# Recognising a pyridoxamine 5'-phosphate oxidase N-terminal domain: a minibinder side chain by side chain

The target is a bacterial pyridoxamine 5'-phosphate oxidase N-terminal domain-containing protein.

Target sequence: MNDATRLLGEQQYVELTTFRRNGTPVATPVWIAPDGDDLLIVTVDDTGKTKRLAHTARVELRPCDMRGRVDTDAPRYAARARVERGEAAVARVKKAVGAKYGWWYRALTLFEPVLDRLPGRKVRAAIIVTDVELLES

Starting binder, the first reference: SEREKVKKEIRELYKQLKNKLKTEDFSGLEKEGSHNQEFYSTMKITVKNYDKIKLDSLSLKDLKAVRLFLKASLEFLEEYKKSQ

Backbone model:
Amino acid sequence: MNDATRLLGEQQYVELTTFRRNGTPVATPVWIAPDGDDLLIVTVDDTGKTKRLAHTARVELRPCDMRGRVDTDAPRYAARARVERGEAAVARVKKAVGAKYGWWYRALTLFEPVLDRLPGRKVRAAIIVTDVELLES
Amino acid sequence: SEREKVKKEIRELYKQLKNKLKTEDFSGLEKEGSHNQEFYSTMKITVKNYDKIKLDSLSLKDLKAVRLFLKASLEFLEEYKKSQ
Repeated sequence: MNDATRLLGEQQYVELTTFRRNGTPVATPVWIAPDGDDLLIVTVDDTGKTKRLAHTARVELRPCDMRGRVDTDAPRYAARARVERGEAAVARVKKAVGAKYGWWYRALTLFEPVLDRLPGRKVRAAIIVTDVELLES
Repeated sequence: SEREKVKKEIRELYKQLKNKLKTEDFSGLEKEGSHNQEFYSTMKITVKNYDKIKLDSLSLKDLKAVRLFLKASLEFLEEYKKSQ
């Protein structure tokens, strides 16, 4: 694991930027967790992020706060991301996020058997972030 | 009983969460794709479908999971407000 990956994996919140076909950036705050040389993000599938990643793997990342506010001096990182689907991919990301974020995510995962009985339950996917490089500020 | 105590707590937490979501502004949590949006979306689905949870049909373990989720939801919303 390189230093950029390690430093991002230590952040409580990270702004993930994905790109529309015309190059327009779309930034959202995410929870991010390390797993080996990868960084993992749990997401709801069939959203803007997963649709944008279907046409380009390019992403950018910056540390942020809970509301997505980025300090002026926050480092910026380039990376590649892909979406992985299915029970194994979702289990992998849930394990990594649960190990990092503790009781809020544990509360959600313990609740999931009850939640799965309700209508409107959204399918989850994993975003796998690789090739993290610090960008020059 | 423990079951009845836990169910009573769930009903109170639900009432608090439903009221908080109705009366306070959390529109910033609707940002697409955020992990915060996922947790928030789950809260909304839960409140909307509360009557379908059928508390009387749940094991004590699942009742405790519902209670924990409602507590975590309220704490998350308070943390969000404090981050303002």

The structures and the binding outcomes described here are all computed; none has been measured.

## Helix 2, from Arg124 to the Pro119 loop

The first variant is E32G/E38K. Binder Glu32, in a loop, lies loosely near target Thr28 and Lys49. Glu38, on helix 2, forms a salt bridge with target Arg124. The variant scores below the reference, which stays in place. Lys38 now sets a positive charge beside the positive Arg124, a likely penalty, while Gly32 makes only slight contact with Thr28 and Pro29. Because the swaps came together, neither can be blamed alone.

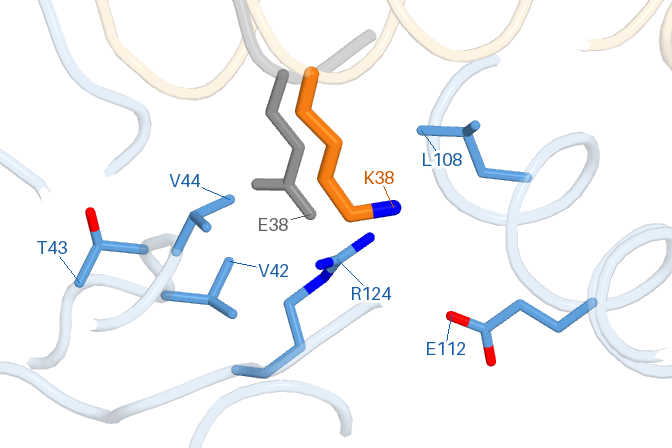
E38K, with the old side chain gray, the new one orange and target residues Val42, Thr43, Val44, Leu108, Glu112 and Arg124 blue. Here and below, any dashes link polar atoms that lie close in one sampled model; the text counts only contacts that most of the models share.

I45R changes a helix 2 residue that only grazes target Leu115, Leu118, Pro119 and Gly120. The modelled interface improves, and Arg45 is carried forward in a new reference. Its side chain hydrogen-bonds to the backbone of Leu115, Leu118 and Pro119 and lies against Leu115, Gly120 and Arg121. A long polar side chain probably suits this exposed backbone better than a greasy one that finds little to cover.

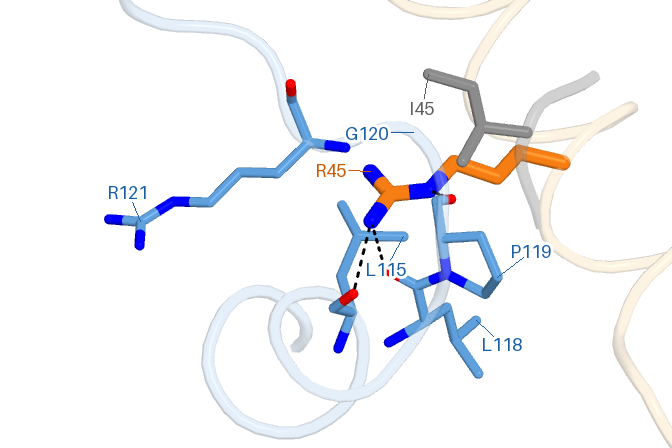
I45R beside target residues Leu115, Leu118, Pro119, Gly120 and Arg121.

N49Q/L58Q/L68A touches three places. Asn49 rests on target Leu118, Leu58 sits loosely by Val114 and Arg117, and Leu68 covers Trp103 and Ala107. The calculation puts this variant level with the reference, which is kept. Gln49 stays on Leu118 and adds a hydrogen bond to the backbone of Pro119, Gln58 hydrogen-bonds to Arg117, and the small Ala68 gives up most of its contact. The polar gains may offset the lost nonpolar surface, though the combination cannot show this.

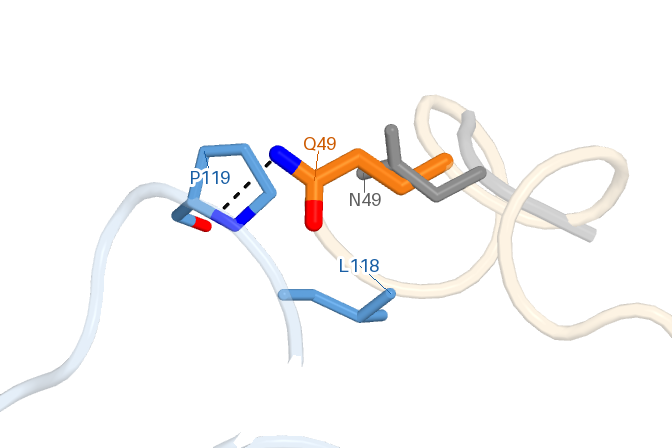
N49Q beside target residues Leu118 and Pro119.

## Helix 3 across the tryptophans and Phe111

E75D/Q84E works on the far half of helix 3 and the tail after it. Glu75 lies against target Trp103, and Gln84 against target Arg67. In silico the variant neither gains nor loses, so the reference stands. Asp75 keeps Trp103 and hydrogen-bonds to Trp104; Glu84 still lies on Arg67. Both swaps largely preserve the existing contacts, which fits the level result.

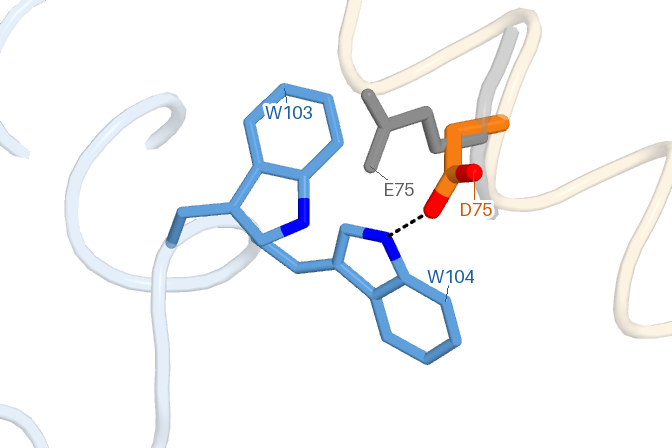
E75D beside target residues Trp103 and Trp104.

Y80W replaces a tyrosine that lies on target Arg67 and hydrogen-bonds to it through both backbone and side chain. The prediction is again a tie, and Tyr80 remains. Trp80 keeps the backbone hydrogen bond, loses the side-chain one, and spreads over Met66 as well as Arg67. Broader aromatic contact may make up for the missing hydrogen bond.

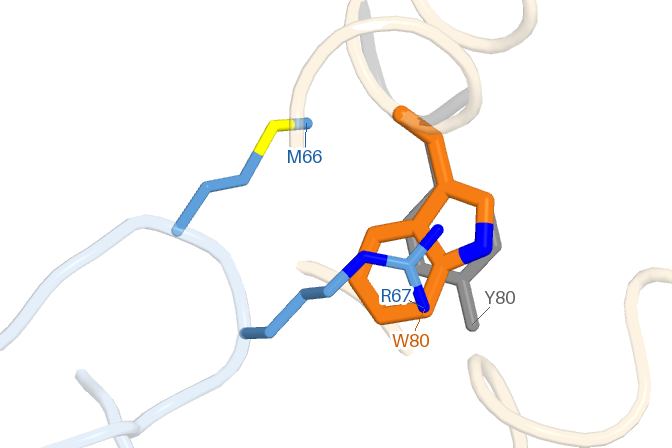
Y80W beside target residues Met66 and Arg67.

F69T alters a helix 3 phenylalanine set against target Leu108 and Phe111. This variant underperforms the reference by a large margin in silico and is dropped. Thr69 hydrogen-bonds to the backbone of Ala107 and still meets Phe111, but no longer covers Leu108. A small, partly polar side chain probably cannot replace the nonpolar bulk of phenylalanine here.

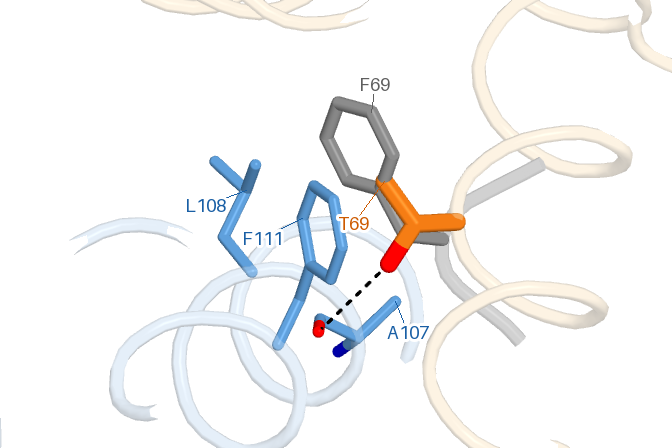
F69T beside target residues Ala107, Leu108 and Phe111.

## Both helices, from Trp31 to the Pro119 loop

N36D/A72W pairs a swap on each helix. The side chain of Asn36 hydrogen-bonds to the backbone of target Met66, while Ala72 fits against Trp103 and Trp104. The calculation disfavors the variant, and the reference is unchanged. Asp36 loses its hydrogen bond and only skims Trp31 and Met66. Trp72 holds both tryptophans and reaches Ala107, yet nearby Glu75 loses Trp103. The lost polar contact is one plausible cause, but the two swaps are not separated.

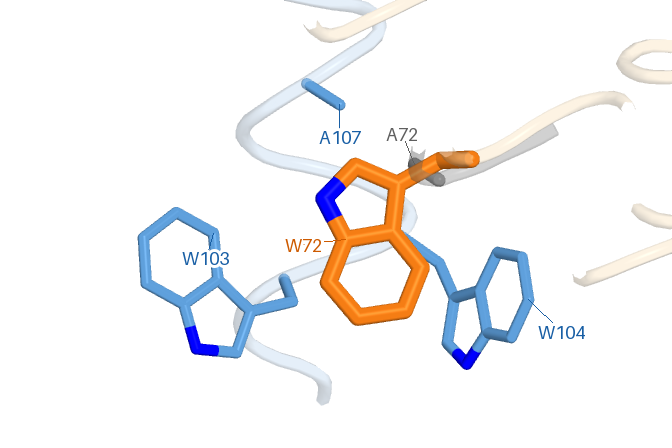
A72W beside target residues Trp103, Trp104 and Ala107.

R45Y returns to the arginine that hydrogen-bonds to the backbone of target Leu115, Leu118 and Pro119. It scores below the reference, so Arg45 stays. Tyr45 lies on Leu115, Leu118 and Pro119 but keeps only the hydrogen bond to the Pro119 backbone. Added aromatic contact apparently does not repay the lost polar ones.

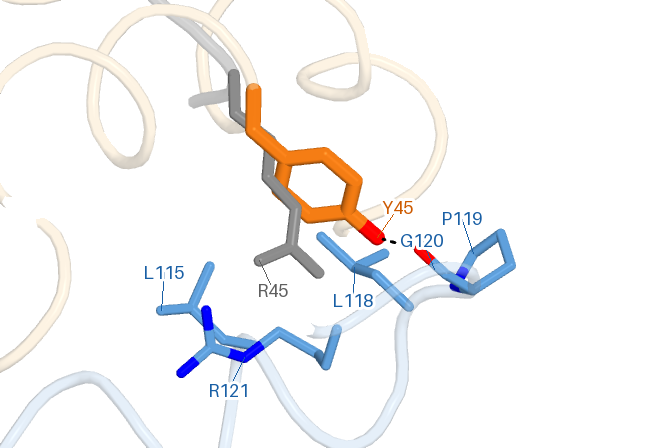
R45Y beside target residues Leu115, Leu118, Pro119, Gly120 and Arg121.

R45E tests the opposite charge at the same site, giving up the same set of backbone hydrogen bonds. The modelled interface deteriorates, and arginine is retained. Glu45 settles into no steady contact with the target, even with the positive Arg121 nearby. The shorter, negative side chain seems unable to take over arginine's role.

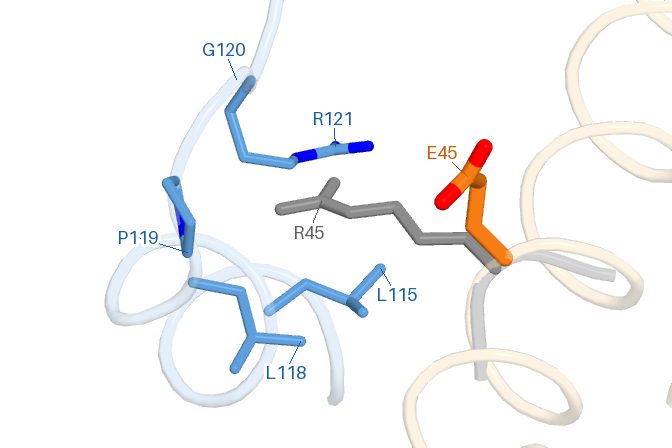
R45E beside target residues Leu115, Leu118, Pro119, Gly120 and Arg121.

K31Q/H35S/V66T changes three residues. Lys31, in the loop before helix 2, lies loosely by target Pro29. His35 touches Tyr13, Pro29 and Trp31 and hydrogen-bonds to the backbone of Pro29. Val66, on helix 3, meets Phe111 and Val114. The variant outperforms the reference by a wide margin in silico, and all three swaps are carried forward. Gln31 hydrogen-bonds to the backbone of Ala27. Ser35 does so to the backbone of Trp31, and also pairs backbone to backbone with Pro29. Thr66 keeps Phe111 but not Val114. Asn36 now also hydrogen-bonds to Tyr13, and Glu38 to Thr43. Small or polar side chains may let the binder engage this strand's backbone more fully, but the gain belongs to the trio.

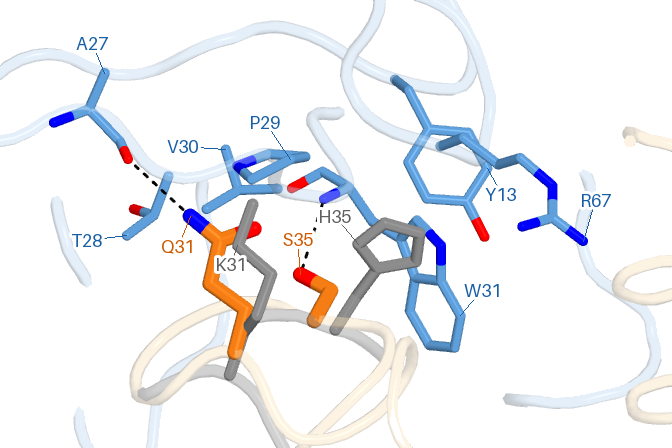
K31Q and H35S beside target residues Tyr13, Ala27, Thr28, Pro29, Val30, Trp31 and Arg67.

S35F/R45Q alters two residues that both hydrogen-bond to target backbone: Ser35 at Pro29 and Trp31, Arg45 along Leu115 to Gly120. The variant falls far below the reference and is set aside. Phe35 lies against Trp31, Tyr105 and Leu108 without those hydrogen bonds, and Gln45 keeps only the one to Pro119. Gln31 also loses Ala27, and Asn36 loses Tyr13. Phenylalanine's bulk may disturb the neighbouring contacts, though the shorter Gln45 could contribute too.

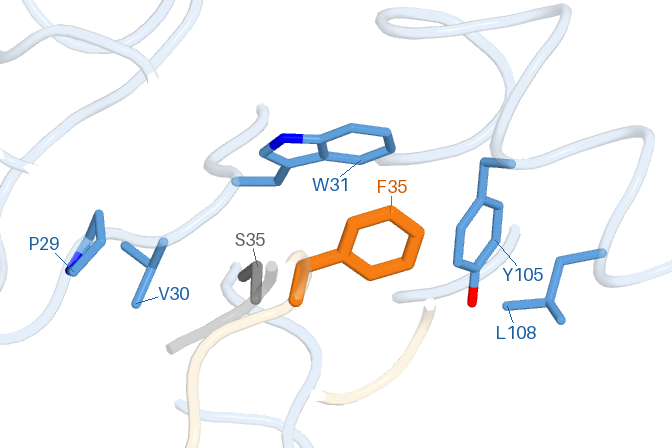
S35F beside target residues Pro29, Val30, Trp31, Tyr105 and Leu108.

## Around Tyr13 and Met66, and back to Pro119

N36Q/T46V starts from an Asn36 that hydrogen-bonds to target Tyr13 and to the backbone of Met66, and a Thr46 that rests on Phe111. The calculation sees no real difference, and the reference holds. Gln36 keeps the Met66 hydrogen bond and its contact with Tyr13, losing only the hydrogen bond there. Val46 remains on Phe111. Similar size and character at both sites probably explain the tie.

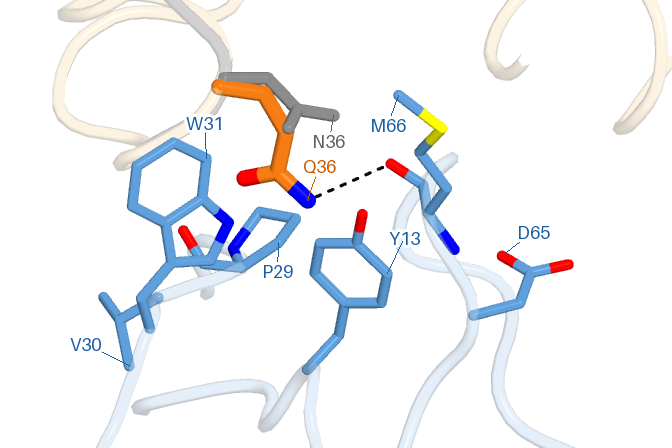
N36Q beside target residues Tyr13, Pro29, Val30, Trp31, Asp65 and Met66.

N49D gives a negative charge to a residue lying on target Leu118 and Pro119. It ranks lower in silico and is not adopted. Asp49 touches the same two residues, although nearby Lys52 loses Pro119. These contacts hardly account for the drop; a charge placed against nonpolar side chains may be part of it.

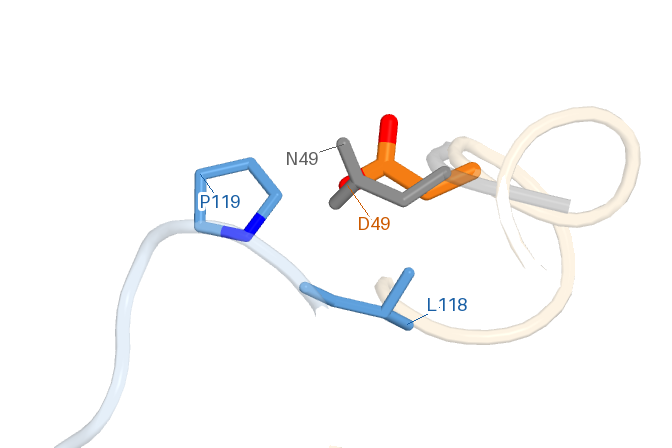
N49D beside target residues Leu118 and Pro119.

R45L exchanges the arginine, with its backbone hydrogen bonds from Leu115 to Gly120, for a nonpolar side chain. The modelled interface worsens, leaving Arg45 in the reference. Leu45 still lies against Gly120 and Arg121 but makes none of the hydrogen bonds, the likeliest reason for the loss.

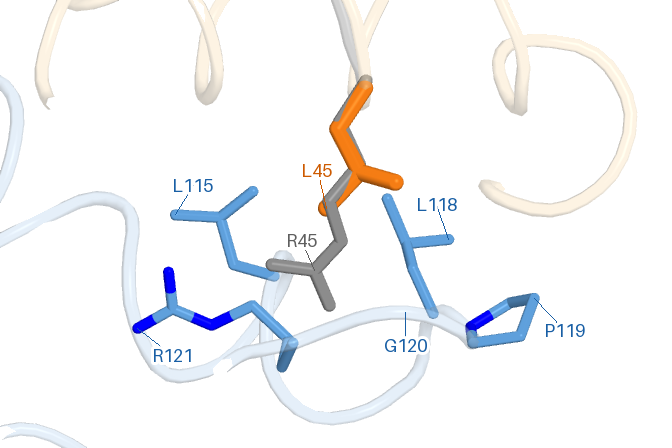
R45L beside target residues Leu115, Leu118, Pro119, Gly120 and Arg121.

G33Y/S34L/K71E changes two loop residues and one on helix 3. The backbone of Gly33 hydrogen-bonds to target Lys49, Ser34 touches Pro29, and Lys71 lies on Trp103. This variant is strongly disfavored by the calculation, and the reference remains. Tyr33 covers Thr28 and Pro29 but loses Lys49, while Leu34 and Glu71 make only light contact. Gln31 and Ser35 also lose their hydrogen bonds to Ala27 and Pro29. Bulk in the loop may push the strand contacts apart, but three swaps together leave this unproven.

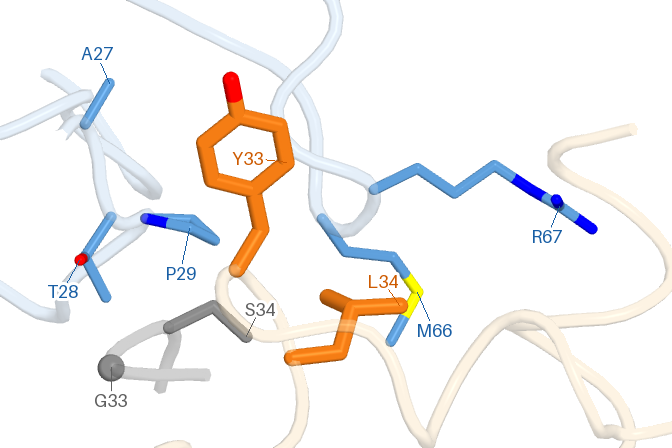
G33Y and S34L, with the old binder laid onto the new pose, beside target residues Ala27, Thr28, Pro29, Met66 and Arg67.

N36F/Q84I replaces Asn36, with its hydrogen bonds to Tyr13 and the Met66 backbone, and Gln84, which lies on target Arg67. The variant comes out below the reference and goes no further. Phe36 touches Tyr13, Pro29, Trp31 and Met66, while Ile84 stays on Arg67. More nonpolar contact evidently does not ensure a better prediction; the missing hydrogen bonds may matter more.

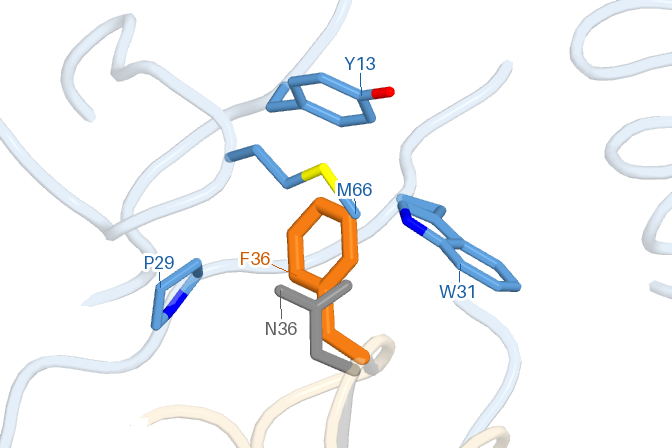
N36F beside target residues Tyr13, Pro29, Trp31 and Met66.

## From Arg117 and Arg124 to Trp104

D62E lengthens a helix 3 side chain that touches target Val114 and forms a salt bridge with Arg117. The prediction barely moves, and Asp62 stays. Glu62 keeps both contacts, as expected when charge is conserved.

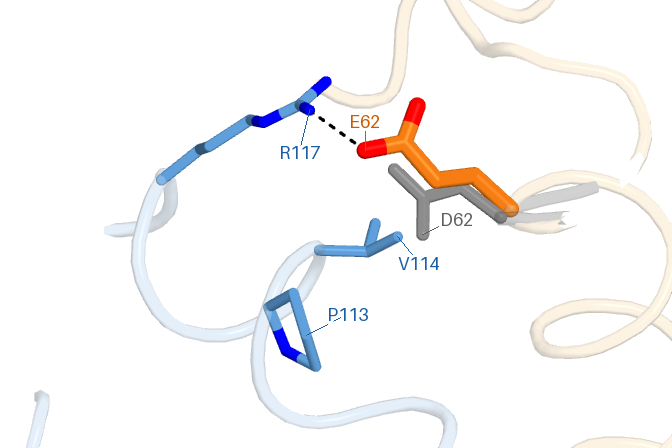
D62E beside target residues Pro113, Val114 and Arg117.

T42D/K52L changes two helix 2 residues: Thr42 lies on target Leu115, and Lys52 on Pro119. The variant scores above the reference and replaces it, with both swaps carried forward. Asp42 touches Leu108 and Leu115 and forms a salt bridge with Arg124; Leu52 still covers Pro119. Opposite charges offer a natural reason for a gain at 42, and a nonpolar side chain suits proline at 52, but their shares are unknown.

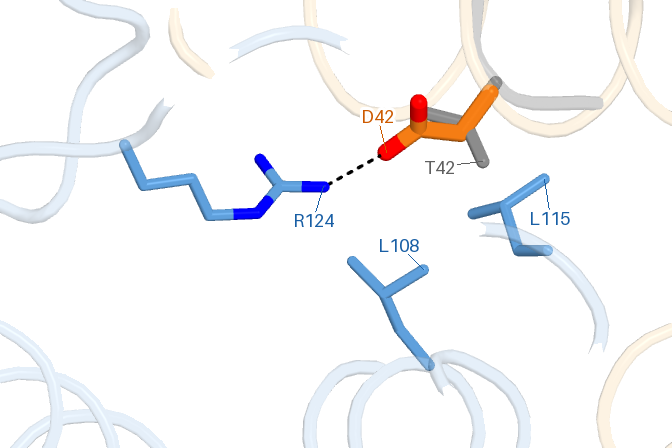
T42D beside target residues Leu108, Leu115 and Arg124.

E32S/T46L/F76L alters a loop residue close to target Thr28, a helix 2 residue on Phe111, and a helix 3 phenylalanine on Met66 and Trp104. The calculation rates it about equal, so the reference is kept. Ser32 and Leu46 hold their former contacts, while Leu76 keeps Trp104 but loses Met66. Asn36 also loses its hydrogen bond to the Met66 backbone. Why these losses cost nothing is not clear from the contacts.

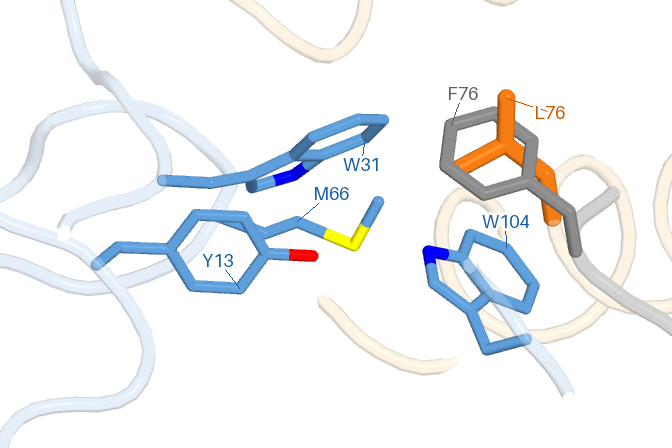
F76L beside target residues Tyr13, Trp31, Met66 and Trp104.

## The assembled interface

The overall best is the reference set by T42D/K52L, which also carries I45R and K31Q/H35S/V66T. It is predicted to be far better than the starting binder.

Final binder: SEREKVKKEIRELYKQLKNKLKTEDFSGLEQEGSSNQEFYSDMKRTVKNYDLIKLDSLSLKDLKATRLFLKASLEFLEEYKKSQ

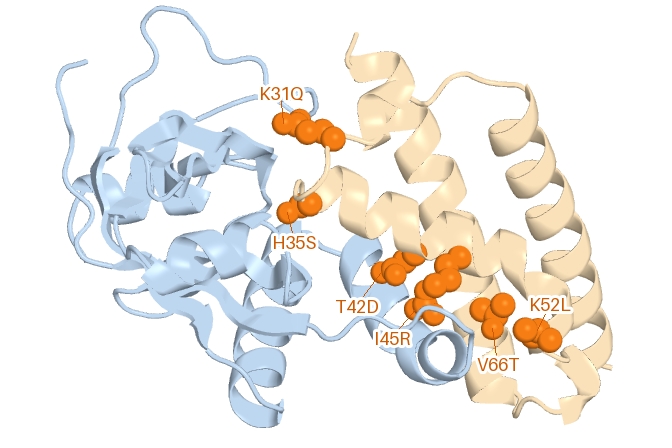
The whole final complex, target pale blue and binder pale orange, with the side chains that differ from the start as orange spheres.

## What this target wants from a binder

The clearest demand is at position 45, beside the target's Leu115 to Gly120 backbone. The predictions favor arginine over isoleucine, tyrosine, glutamate and leucine, each compared singly; glutamine was tried only alongside S35F. The site calls for a long, positively charged side chain that can hydrogen-bond to backbone, not merely one that fills space.

Position 69 needs nonpolar bulk against Leu108 and Phe111, since threonine alone costs a great deal in the calculation. At 49, a neutral polar residue looks safer than aspartate.

Along the target's Ala27 to Trp31 strand, the predictions favor Gln31 and Ser35, with Gly33 and Ser34 between them. Bulky replacements at 33, 34 and 35 appear only in losing combinations, so avoiding them is sensible but not proven. At 36, asparagine or glutamine is preferable; aspartate and phenylalanine fare worse, each with a partner swap.

Charge should complement the target's basic residues: acidic side chains at 38 and 42 near Arg124, and at 62 near Arg117. Lysine at 38 is best avoided, although its evidence is shared with E32G. Leucine at 52 suits Pro119, again within a pair.

Elsewhere there is latitude. Tryptophan can stand in for Tyr80 at no predicted cost, and conservative changes at 46, 75 and 76 are tolerated in the combinations tried.